# Side-chain substitutions in a minibinder against RimI

The surface that this binder covers on RimI, the ribosomal protein S18 acetylase from Burkholderiaceae, spans helices, loops and strands. The helices and their adjoining loops present aromatic and aliphatic side chains, while the neighboring strands mix acidic, basic and nonpolar ones.

Target sequence: MSIEVREANLEDAEAIATVHVATWQAAYIGIIPEHFLNELTVAGRTAGWQKALGNGRIRVLLAHTGHVLVGWIAFGRSRDEDKDSQWAEVEAFYVLPSWWGKGVGRRLSDAVKMQLRDAGYKHVALWVLAENHRAIAAYRKLGFVHDGSSKSTQIGGASLVELRYHRALAD

Starting sequence of the 78-residue binder: MKSLKEVLRELAEKREVNLDDESIDFLDEQLKSMGVNNEEELISLAEEVNERGIIDFSRKNKIPEPVFDIVLRLVFGD

Predicted structure:
């Protein structure tokens, strides 16, 4: 089955939210209490995505196989204090676990690269939890490299470290 | 004056959000790390998150997105 990529619109909010909630529940196992994770709802996130898509601050590309959404990537201008207007940011990048290693991430990354180059950006960055070794490996295969930046987040008495990865948008 | 945990338990009951004691403790710790200690501050946080969106706000405050998702539900409902 081929992977098709298109830009999201308001009608896609529920599908985006469904993937978003499922990804949170998988990513935060052992970090956030299970009962807390079980109270996350698609309905709540759908409203949030309707608002985000409606105001245009975040753009989202969707990857489908047939009519099934298997991943998405949200992006916009960088909000990092040390980055200028040449920098974009991937704000969220989710692929369903059953579709990992099957080219979805590469197709989304290639499509975002083209969109960002057309918009005049020279670089793109993202932040990833240091313990998320699978995502880091995937980002490295997509050409991202750690730029030496890190930041700490406190969760339930534990310190979680995020690493910044970046890549040039020019060949 | 009600503690933040008492406020969270009351809102969770009101909104029918099933948070056990461990979840309440976790949420309390996250909110206090941002300087939120009472109901007035919690409502102000929720209003700001609602305006800015959970992804942008989570990155700025270095708090997991699910925390803000639950805060919005507790304060505003579904």
């Amino acid at each position: 089955m081929s992977i098709e990529v298109r830009e999201a619109n308001l009608e896609d909010a529920e599908a985006i939210a469904t993937v978003h909630v499922a990804t949170w529940q998988a990513a935060y196992i052992g970090i956030i209490p299970e009962h807390f994770l079980n109270e996350l709802t698609v309905a709540g996130r759908t409203a949030g995505w309707q608002k985000a898509l409606g105001n245009g601050r975040i753009r989202v590309l969707l990857a489908h196989t047939g009519h099934v959404l298997v991943g998405w990537i949200a992006f916009g201008r960088s909000r990092d204090e040390d980055k200028d207007s040449q920098w974009a940011e991937v704000e969220a990048f989710y692929v369903l676990p059953s579709w990992w290693g099957k080219g979805v991430g590469r197709r989304l990354s290639d499509a975002v690269k083209m969109q960002l180059r057309d918009a005049g950006y020279k670089h793109v960055a993202l932040w990833v939890l240091a313990e998320n070794h699978r995502a880091i490996a995937a980002y490295r295969k997509l050409g991202f490299v750690h730029d030496g930046s890190s930041k700490s987040t406190q969760i339930g008495g534990a310190s979680l470290v995020e690493l910044r990865y970046h890549r040039a948008l020019a060949d | 004056m009600k503690s933040l945990k008492e406020v969270l338990r009351e809102l969770a009951e009101k909104r029918e959000v099933n948070l056990d004691d461990e979840s309440i403790d976790f949420l309390d710790e996250q909110l206090k790390s941002m300087g939120v200690n009472n109901e007035e501050e919690l409502i102000s946080l929720a209003e700001e998150v609602n305006e800015r969106g959970i992804i942008d706000f989570s990155r700025k405050n270095k708090i997991p997105e699910p925390v803000f998702d639950i805060v919005l539900r507790l304060v505003f409902g579904d």

All structures and outcomes described here are model predictions, untested by experiment. Each round modifies the template, the best design up to that point. Substituted residues belong to the binder, and the partners they contact belong to the target.

## Round 1: Arg59 to Val

Arg59, in the binder's fourth helix, forms a salt bridge with the target's Glu89, hydrogen-bonds to the Glu91 backbone and rests against Trp127, close to the like-charged Lys151. The Val59 form is predicted to grip the target less tightly, and the template stands.

Valine makes only a backbone hydrogen bond to Lys151. Short and uncharged, it probably cannot replace a side chain that reaches both a carboxylate and an aromatic ring.

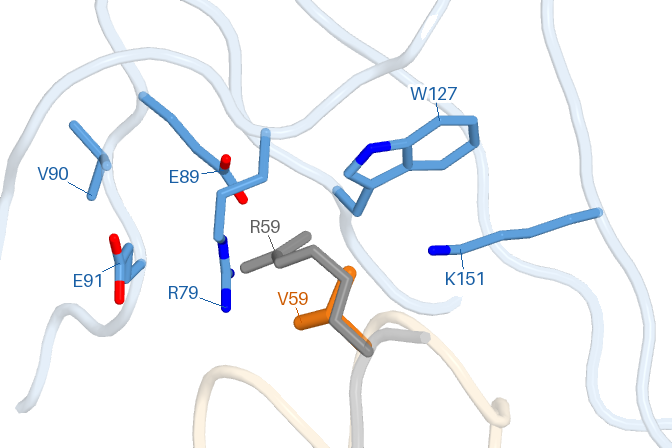
Arg59 to Val near the target's Glu89, Glu91, Trp127 and Lys151, with the old side chain gray, the new one orange and target residues blue. Each close-up shows one of several predicted models, with close polar atoms joined by dashes; only those that persist from model to model count as bonds in the text.

## Round 2: Arg59 to Leu

Leucine, a longer hydrocarbon than valine, now replaces the arginine that engages Glu89, Glu91 and Trp127. In the model, this binder underperforms the template and is set aside.

The binder shifts, leaving Leu59 just grazing the target's Leu129. Its Phe26 also loses the target's Ile155, and its Lys62 loses a backbone hydrogen bond to Thr153. Arginine may therefore help fix the placement of the whole binder.

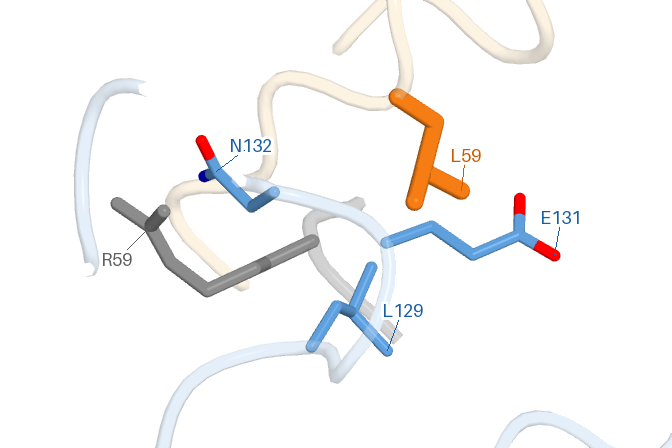
Arg59 to Leu, with the old binder laid onto the new pose, near the target's Leu129, Glu131 and Asn132.

## Round 3: Glu29 to Lys, Arg52 to Tyr, Arg59 to Ala

Glu29, in the second helix, brushes the target's Gly156. Arg52, in the third, makes a backbone hydrogen bond to Arg57, and Arg59 pairs with Glu89. The predicted effect on binding is unfavorable, so none of the substitutions is kept.

Lys29 and Tyr52 find no steady partner, and Ala59 only skims Arg79 and Lys151. The earlier rounds make the loss of Arg59 a likely cause, though this combination cannot prove it.

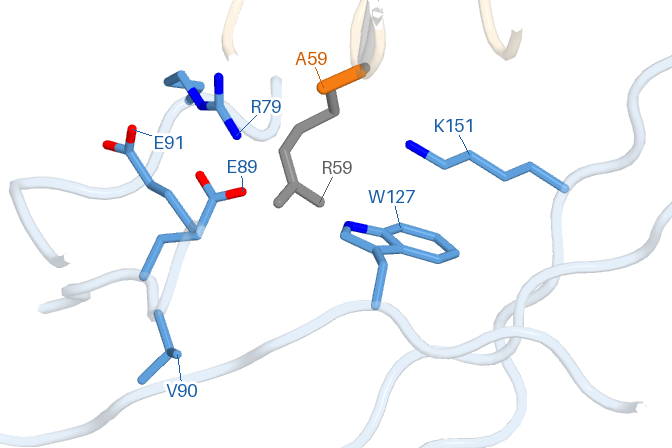
Arg59 to Ala, with the target's Arg79, Glu89, Glu91, Trp127 and Lys151.

## Round 4: Phe26 to Arg, Glu65 to Met, Arg73 to Leu

Phe26, in the second helix, lies against the target's Ile32, Pro33, Phe36 and Ile155. In the fifth helix, Glu65 hydrogen-bonds to His20 and Trp24, and Arg73 to the Glu39 backbone. Predicted binding falls sharply, and the template is retained.

The model cannot place this variant reliably, so there are no new contacts to interpret. Putting a charge into a nonpolar patch and removing hydrogen-bonding side chains could both be costly.

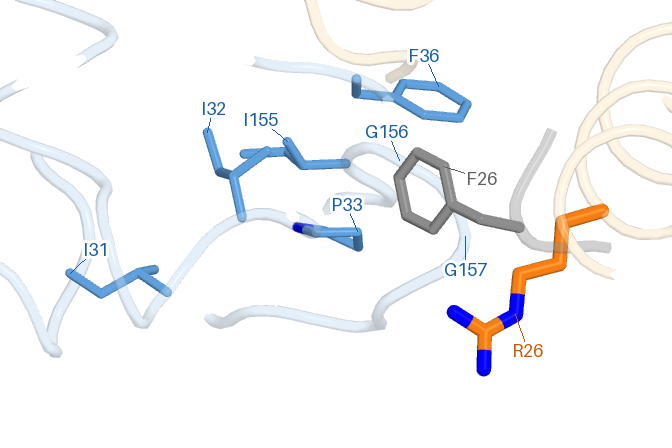
Phe26 to Arg, with the target's Ile32, Pro33, Phe36 and Ile155.

## Round 5: Ile55 to Phe, Lys62 to Gly, Ile70 to Met

Ile55, in the fourth helix, meets the target's His20 and Trp49. Lys62, in a loop, touches Lys151 and Thr153, and Ile70, in the fifth helix, contacts Phe36, Glu39 and Leu40. This form is expected to hold the target more tightly, and it becomes the template.

Phe55 keeps the old partners and adds Ile58, Glu91 and Ala92, suggesting that the ring fills room that isoleucine leaves empty. Gly62 retains only a faint contact with Thr153 but removes a positive charge near Lys151. Met70 keeps Phe36 and Glu39. The added packing is an attractive explanation, although no substitution is isolated.

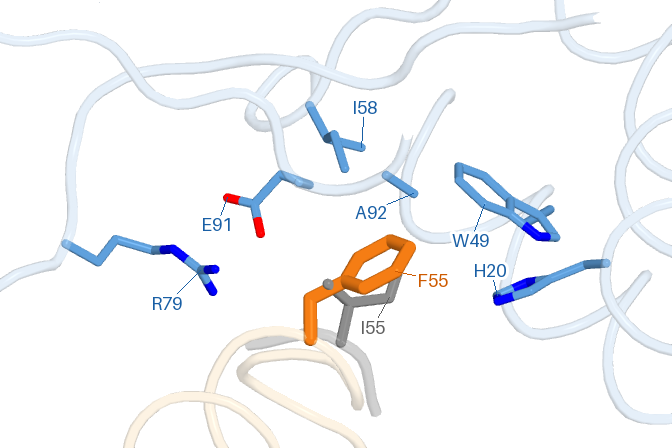
Ile55 to Phe, with the target's His20, Trp49, Ile58, Glu91 and Ala92.

## Round 6: Glu22 to Leu, Ser23 to Leu, Arg59 to Phe, Pro64 to Phe

In the second helix, Glu22 touches the target's Pro33 and Ser23 hydrogen-bonds to the Phe36 backbone. Arg59 engages Glu89 and Trp127, while the loop residue Pro64 nestles among Tyr28, Ile32, Ile155 and Leu160. The variant is predicted to underperform the template by a wide margin and is dropped.

The binder moves, and of the new side chains only Leu23 has steady partners: Pro33, His35 and Phe36. New contacts form elsewhere, but binder residues 17 to 19 let go of Glu39. Added hydrophobic bulk apparently cannot make up for the original fit.

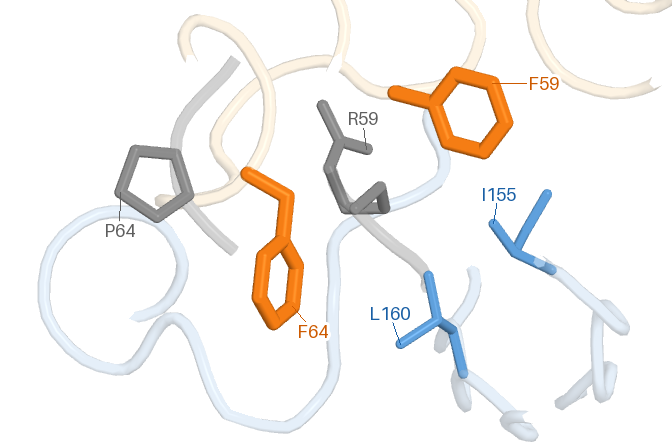
Arg59 to Phe and Pro64 to Phe, with the old binder laid onto the new pose, near the target's Ile155 and Leu160.

## Round 7: Val17 to Arg, Phe55 to Leu, Asp69 to Trp, Met70 to Lys

Val17, in a loop, touches the target's Glu39, and Phe55 occupies the site by His20 and Trp49. Asp69, in the fifth helix, lies on Trp24 and pairs with Arg45, while Met70 meets Phe36 and Glu39. The computed effect on binding is strongly unfavorable, and the template stays.

Trp69 spreads over Trp24, Leu40, Thr41, Gly44 and Arg45 and hydrogen-bonds to the Gly44 backbone, but gives up the salt bridge. Arg17 has no stable contact, Leu55 keeps only Ala92, and Lys70 only Phe36. The binder's Ile54 and Arg73 also lose contacts. These scattered losses seem to outweigh anything tryptophan adds.

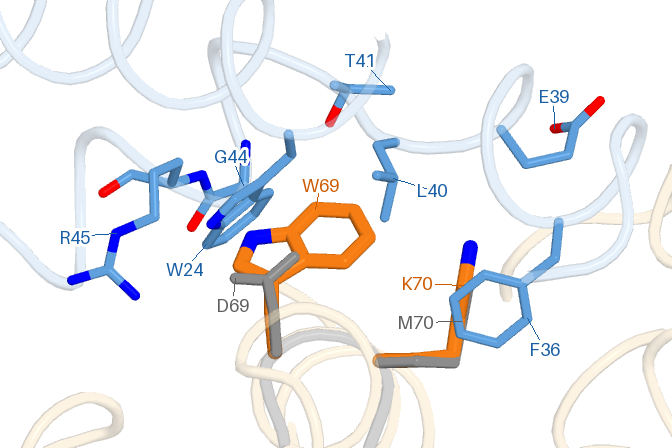
Asp69 to Trp and Met70 to Lys, with the target's Trp24, Phe36, Glu39, Leu40, Gly44 and Arg45.

## Round 8: Glu22 to Gln, Ser23 to Gly, Pro66 to Phe

Glu22 and Ser23 contact the target's Pro33 and Phe36, respectively. Pro66, in the fifth helix, sits among Trp24, Tyr28, Ile32 and Leu40. Modelled binding drops far below that of the template, which is kept.

No dependable arrangement of the complex emerges. Phenylalanine may be too large for the proline's site, and glycine both removes a hydroxyl and tends to destabilize helices, but the causes cannot be separated.

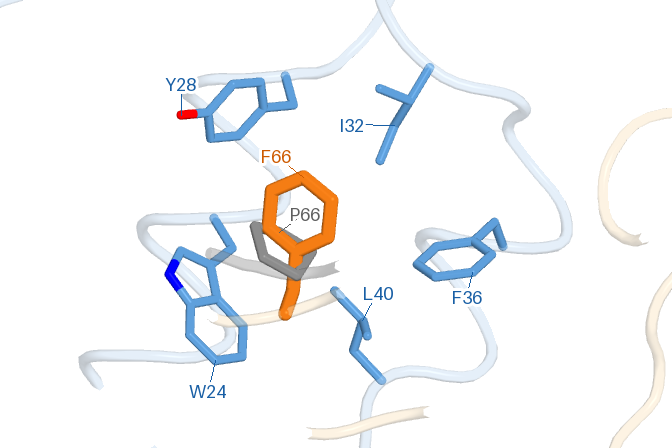
Pro66 to Phe, with the target's Trp24, Tyr28, Ile32, Phe36 and Leu40.

## Round 9: Asn50 to Asp

Asn50, in the third helix, makes a backbone hydrogen bond to the target's Lys51. The Asp50 form is predicted to grip about as tightly as the template and is not carried forward.

Aspartate preserves the bond and adds a salt bridge to the same lysine. Such a pair can yield little, perhaps because both charges are already well solvated by water.

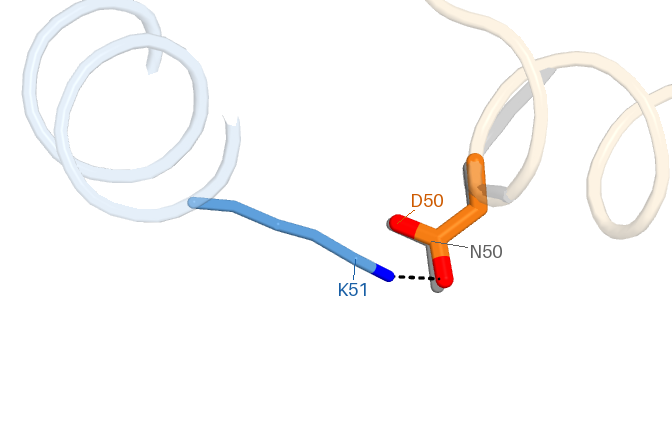
Asn50 to Asp, with the target's Lys51.

## Round 10: Asn18 to Gly, Leu27 to Ile, Ile54 to Met

The loop residue Asn18 makes backbone hydrogen bonds to the target's His35 and Glu39. Leu27, in the second helix, touches Phe36, and Ile54, in the fourth, meets Trp24 and Arg45. This binder falls short of the template in the prediction and is not adopted.

Ile27 and Met54 keep the same partners, Gly18 loses His35, and the binder's Pro66 gains Phe36. These small differences do not clearly explain the result, though glycine may loosen the loop.

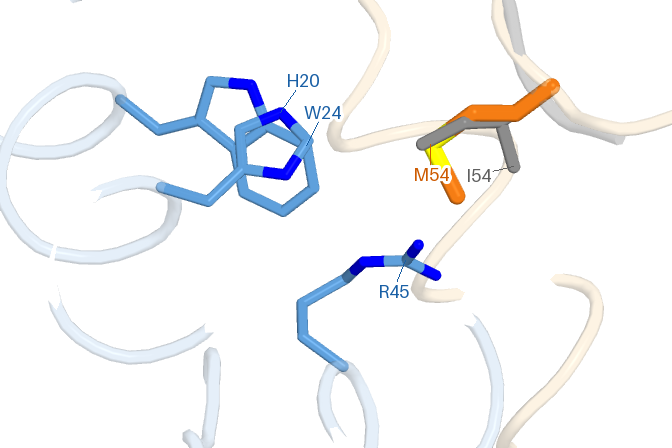
Ile54 to Met, with the target's His20, Trp24 and Arg45.

## Round 11: Leu27 to Ala, Glu51 to Leu, Ile54 to Leu, Arg59 to Tyr

Leu27 rests on the target's Phe36, and Glu51, in the third helix, grazes Lys51. Ile54 meets Trp24 and Arg45, and Arg59 engages Glu89 and Trp127. The predicted effect on binding is unfavorable, leaving the template unchanged.

Ala27 scarcely reaches Phe36, Leu51 has no lasting contact, and Leu54 keeps its partners. Tyr59 instead lies against Arg79 and hydrogen-bonds to Asp80. Losing the Glu89 salt bridge and thinning the cover over Phe36 could each contribute.

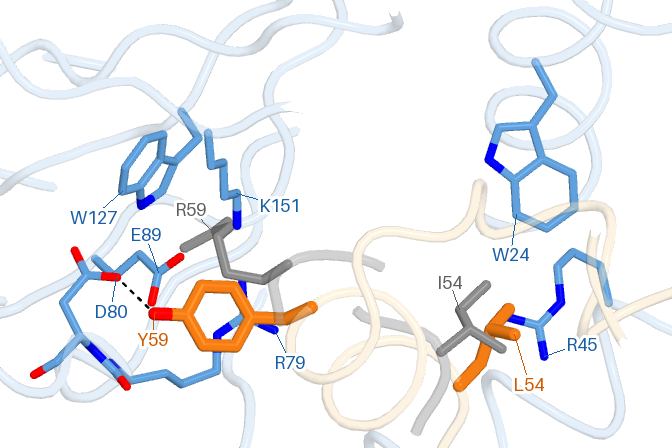
Arg59 to Tyr and Ile54 to Leu, with the target's Trp24, Arg45, Arg79, Asp80, Glu89 and Trp127.

## Round 12: Glu29 to Arg

Glu29 makes only a glancing contact with the target's Gly156. With arginine here, computed binding is essentially flat, and the template remains.

Arg29 brushes the same glycine. Tolerance of a charge reversal suggests that this position lies at the margin of the interface.

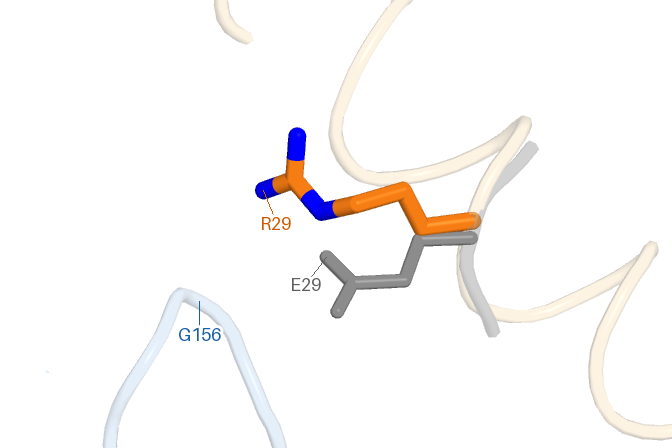
Glu29 to Arg, with the target's Gly156.

## Round 13: Asp28 to Glu, Glu29 to Arg, Arg52 to Tyr, Asp56 to Tyr

Asp28, in the second helix, and Arg52 have no steady partners in the current template, and Glu29 skims the target's Gly156. Asp56, in the fourth helix, forms a salt bridge with Arg79. This form is predicted to grip more tightly and becomes the new template.

Tyr56 packs against Arg79 without the salt bridge, and Tyr52 makes backbone hydrogen bonds to Arg57 and Arg79. The binder's Glu51 gains a backbone bond to Arg57, while its Met70 loses Glu39. Glu28 and Arg29 remain peripheral. Aromatic rings often pair well with arginine, so the tyrosines are plausible contributors, but neither is tested alone, and Tyr52 makes no steady contact in round 3.

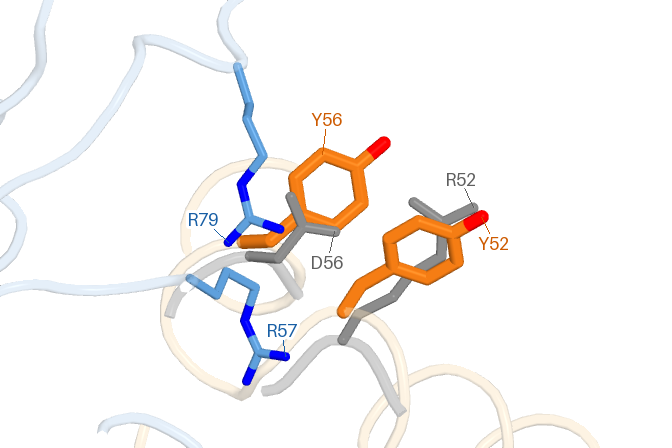
Asp56 to Tyr and Arg52 to Tyr, with the target's Arg57 and Arg79.

## Round 14: Arg59 to Ala

In this template, Arg59 pairs with the target's Glu89, rests on Trp127 and makes a backbone hydrogen bond to Lys151. The alanine variant is expected to underperform the template, so arginine stays.

Only the backbone bond survives. Unlike round 3, this round isolates the substitution, supporting the inference that the side chain's charge and reach matter.

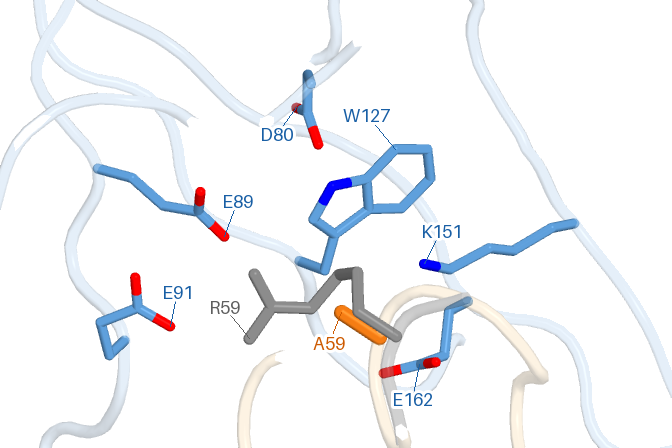
Arg59 to Ala, with the target's Glu89, Glu91, Trp127 and Lys151.

## Round 15: Phe26 to Met

Phe26 covers the target's Ile32, Pro33, Phe36 and Ile155. The predicted effect of methionine on binding is favorable, and this variant becomes the template.

Met26 keeps the same partners. Elsewhere, the binder's Leu19 gains Phe36, its Gln30 hydrogen-bonds to the Gln154 backbone, and its Met70 regains Glu39. A flexible nonpolar chain may let the surrounding residues settle closer than a rigid ring does.

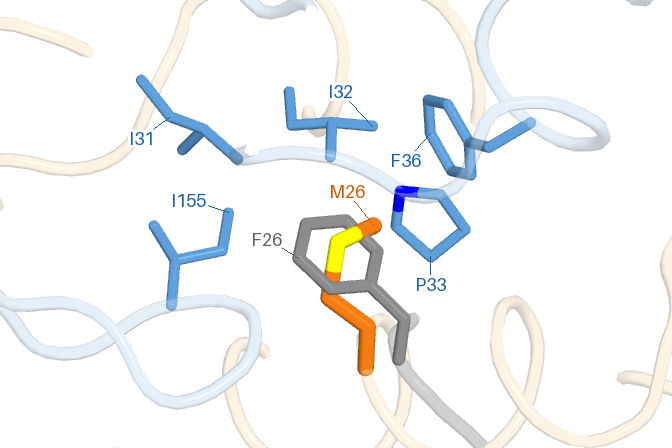
Phe26 to Met, with the target's Ile32, Pro33, Phe36 and Ile155.

## Round 16: Glu22 to Asn, Tyr52 to Phe, Arg59 to Gln, Ile63 to Tyr

Glu22 touches the target's Pro33, and Tyr52 makes backbone hydrogen bonds to Arg57 and Arg79. Arg59 now forms salt bridges with both Glu89 and Glu91, and the loop residue Ile63 grazes Thr153. Predicted binding is far down, and the template holds.

Gln59 hydrogen-bonds to Glu89 and keeps Trp127 and Lys151, but forms no salt bridge. Phe52 loses Arg57, Asn22 hardly reaches Pro33, and Tyr63 remains marginal. The missing charge at position 59 fits the earlier rounds, although the other substitutions may share the cost.

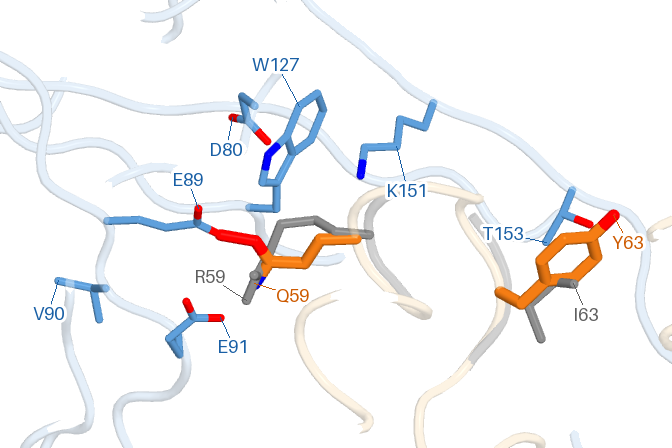
Arg59 to Gln and Ile63 to Tyr, with the target's Glu89, Glu91, Trp127, Lys151 and Thr153.

## The resulting design

The best design is the template from round 15, which also carries the substitutions of rounds 5 and 13. It is predicted to bind far better than the starting design, with a confidently modelled interface.

Final sequence: MKSLKEVLRELAEKREVNLDDESIDMLERQLKSMGVNNEEELISLAEEVNEYGIFYFSRKNGIPEPVFDMVLRLVFGD

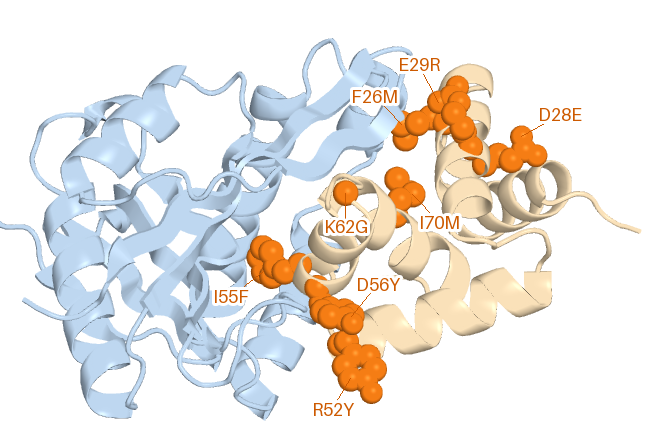
The final complex, with the target pale blue, the binder pale orange and side chains that differ from the start as orange spheres.

## What the target wants from a binder

The predictions favor arginine at binder position 59, where it meets the target's Glu89, Glu91 and Trp127. Every variant lacking it fares worse. At position 26 they favor a nonpolar side chain against Ile32, Pro33, Phe36 and Ile155, with methionine ahead of phenylalanine.

On evidence from combined substitutions, they also favor phenylalanine at 55, by the target's His20 and Trp49, and tyrosines at 52 and 56, by Arg57 and Arg79. The best design keeps compact prolines at 64 and 66 against the target's Tyr28 and Ile32, and methionine at 70 against Phe36. Its Ser23, Glu65, Asp69 and Arg73 supply polar contacts to the target's Phe36 backbone, His20 and Trp24, Arg45, and Glu39 backbone, respectively.

The predictions argue against losing the charge at 59 and, less directly, against bulky rings at 64 or 66 and positive charges at 26 or 70. Changing the charge at 29 or adding a salt bridge at 50 brings no clear predicted gain.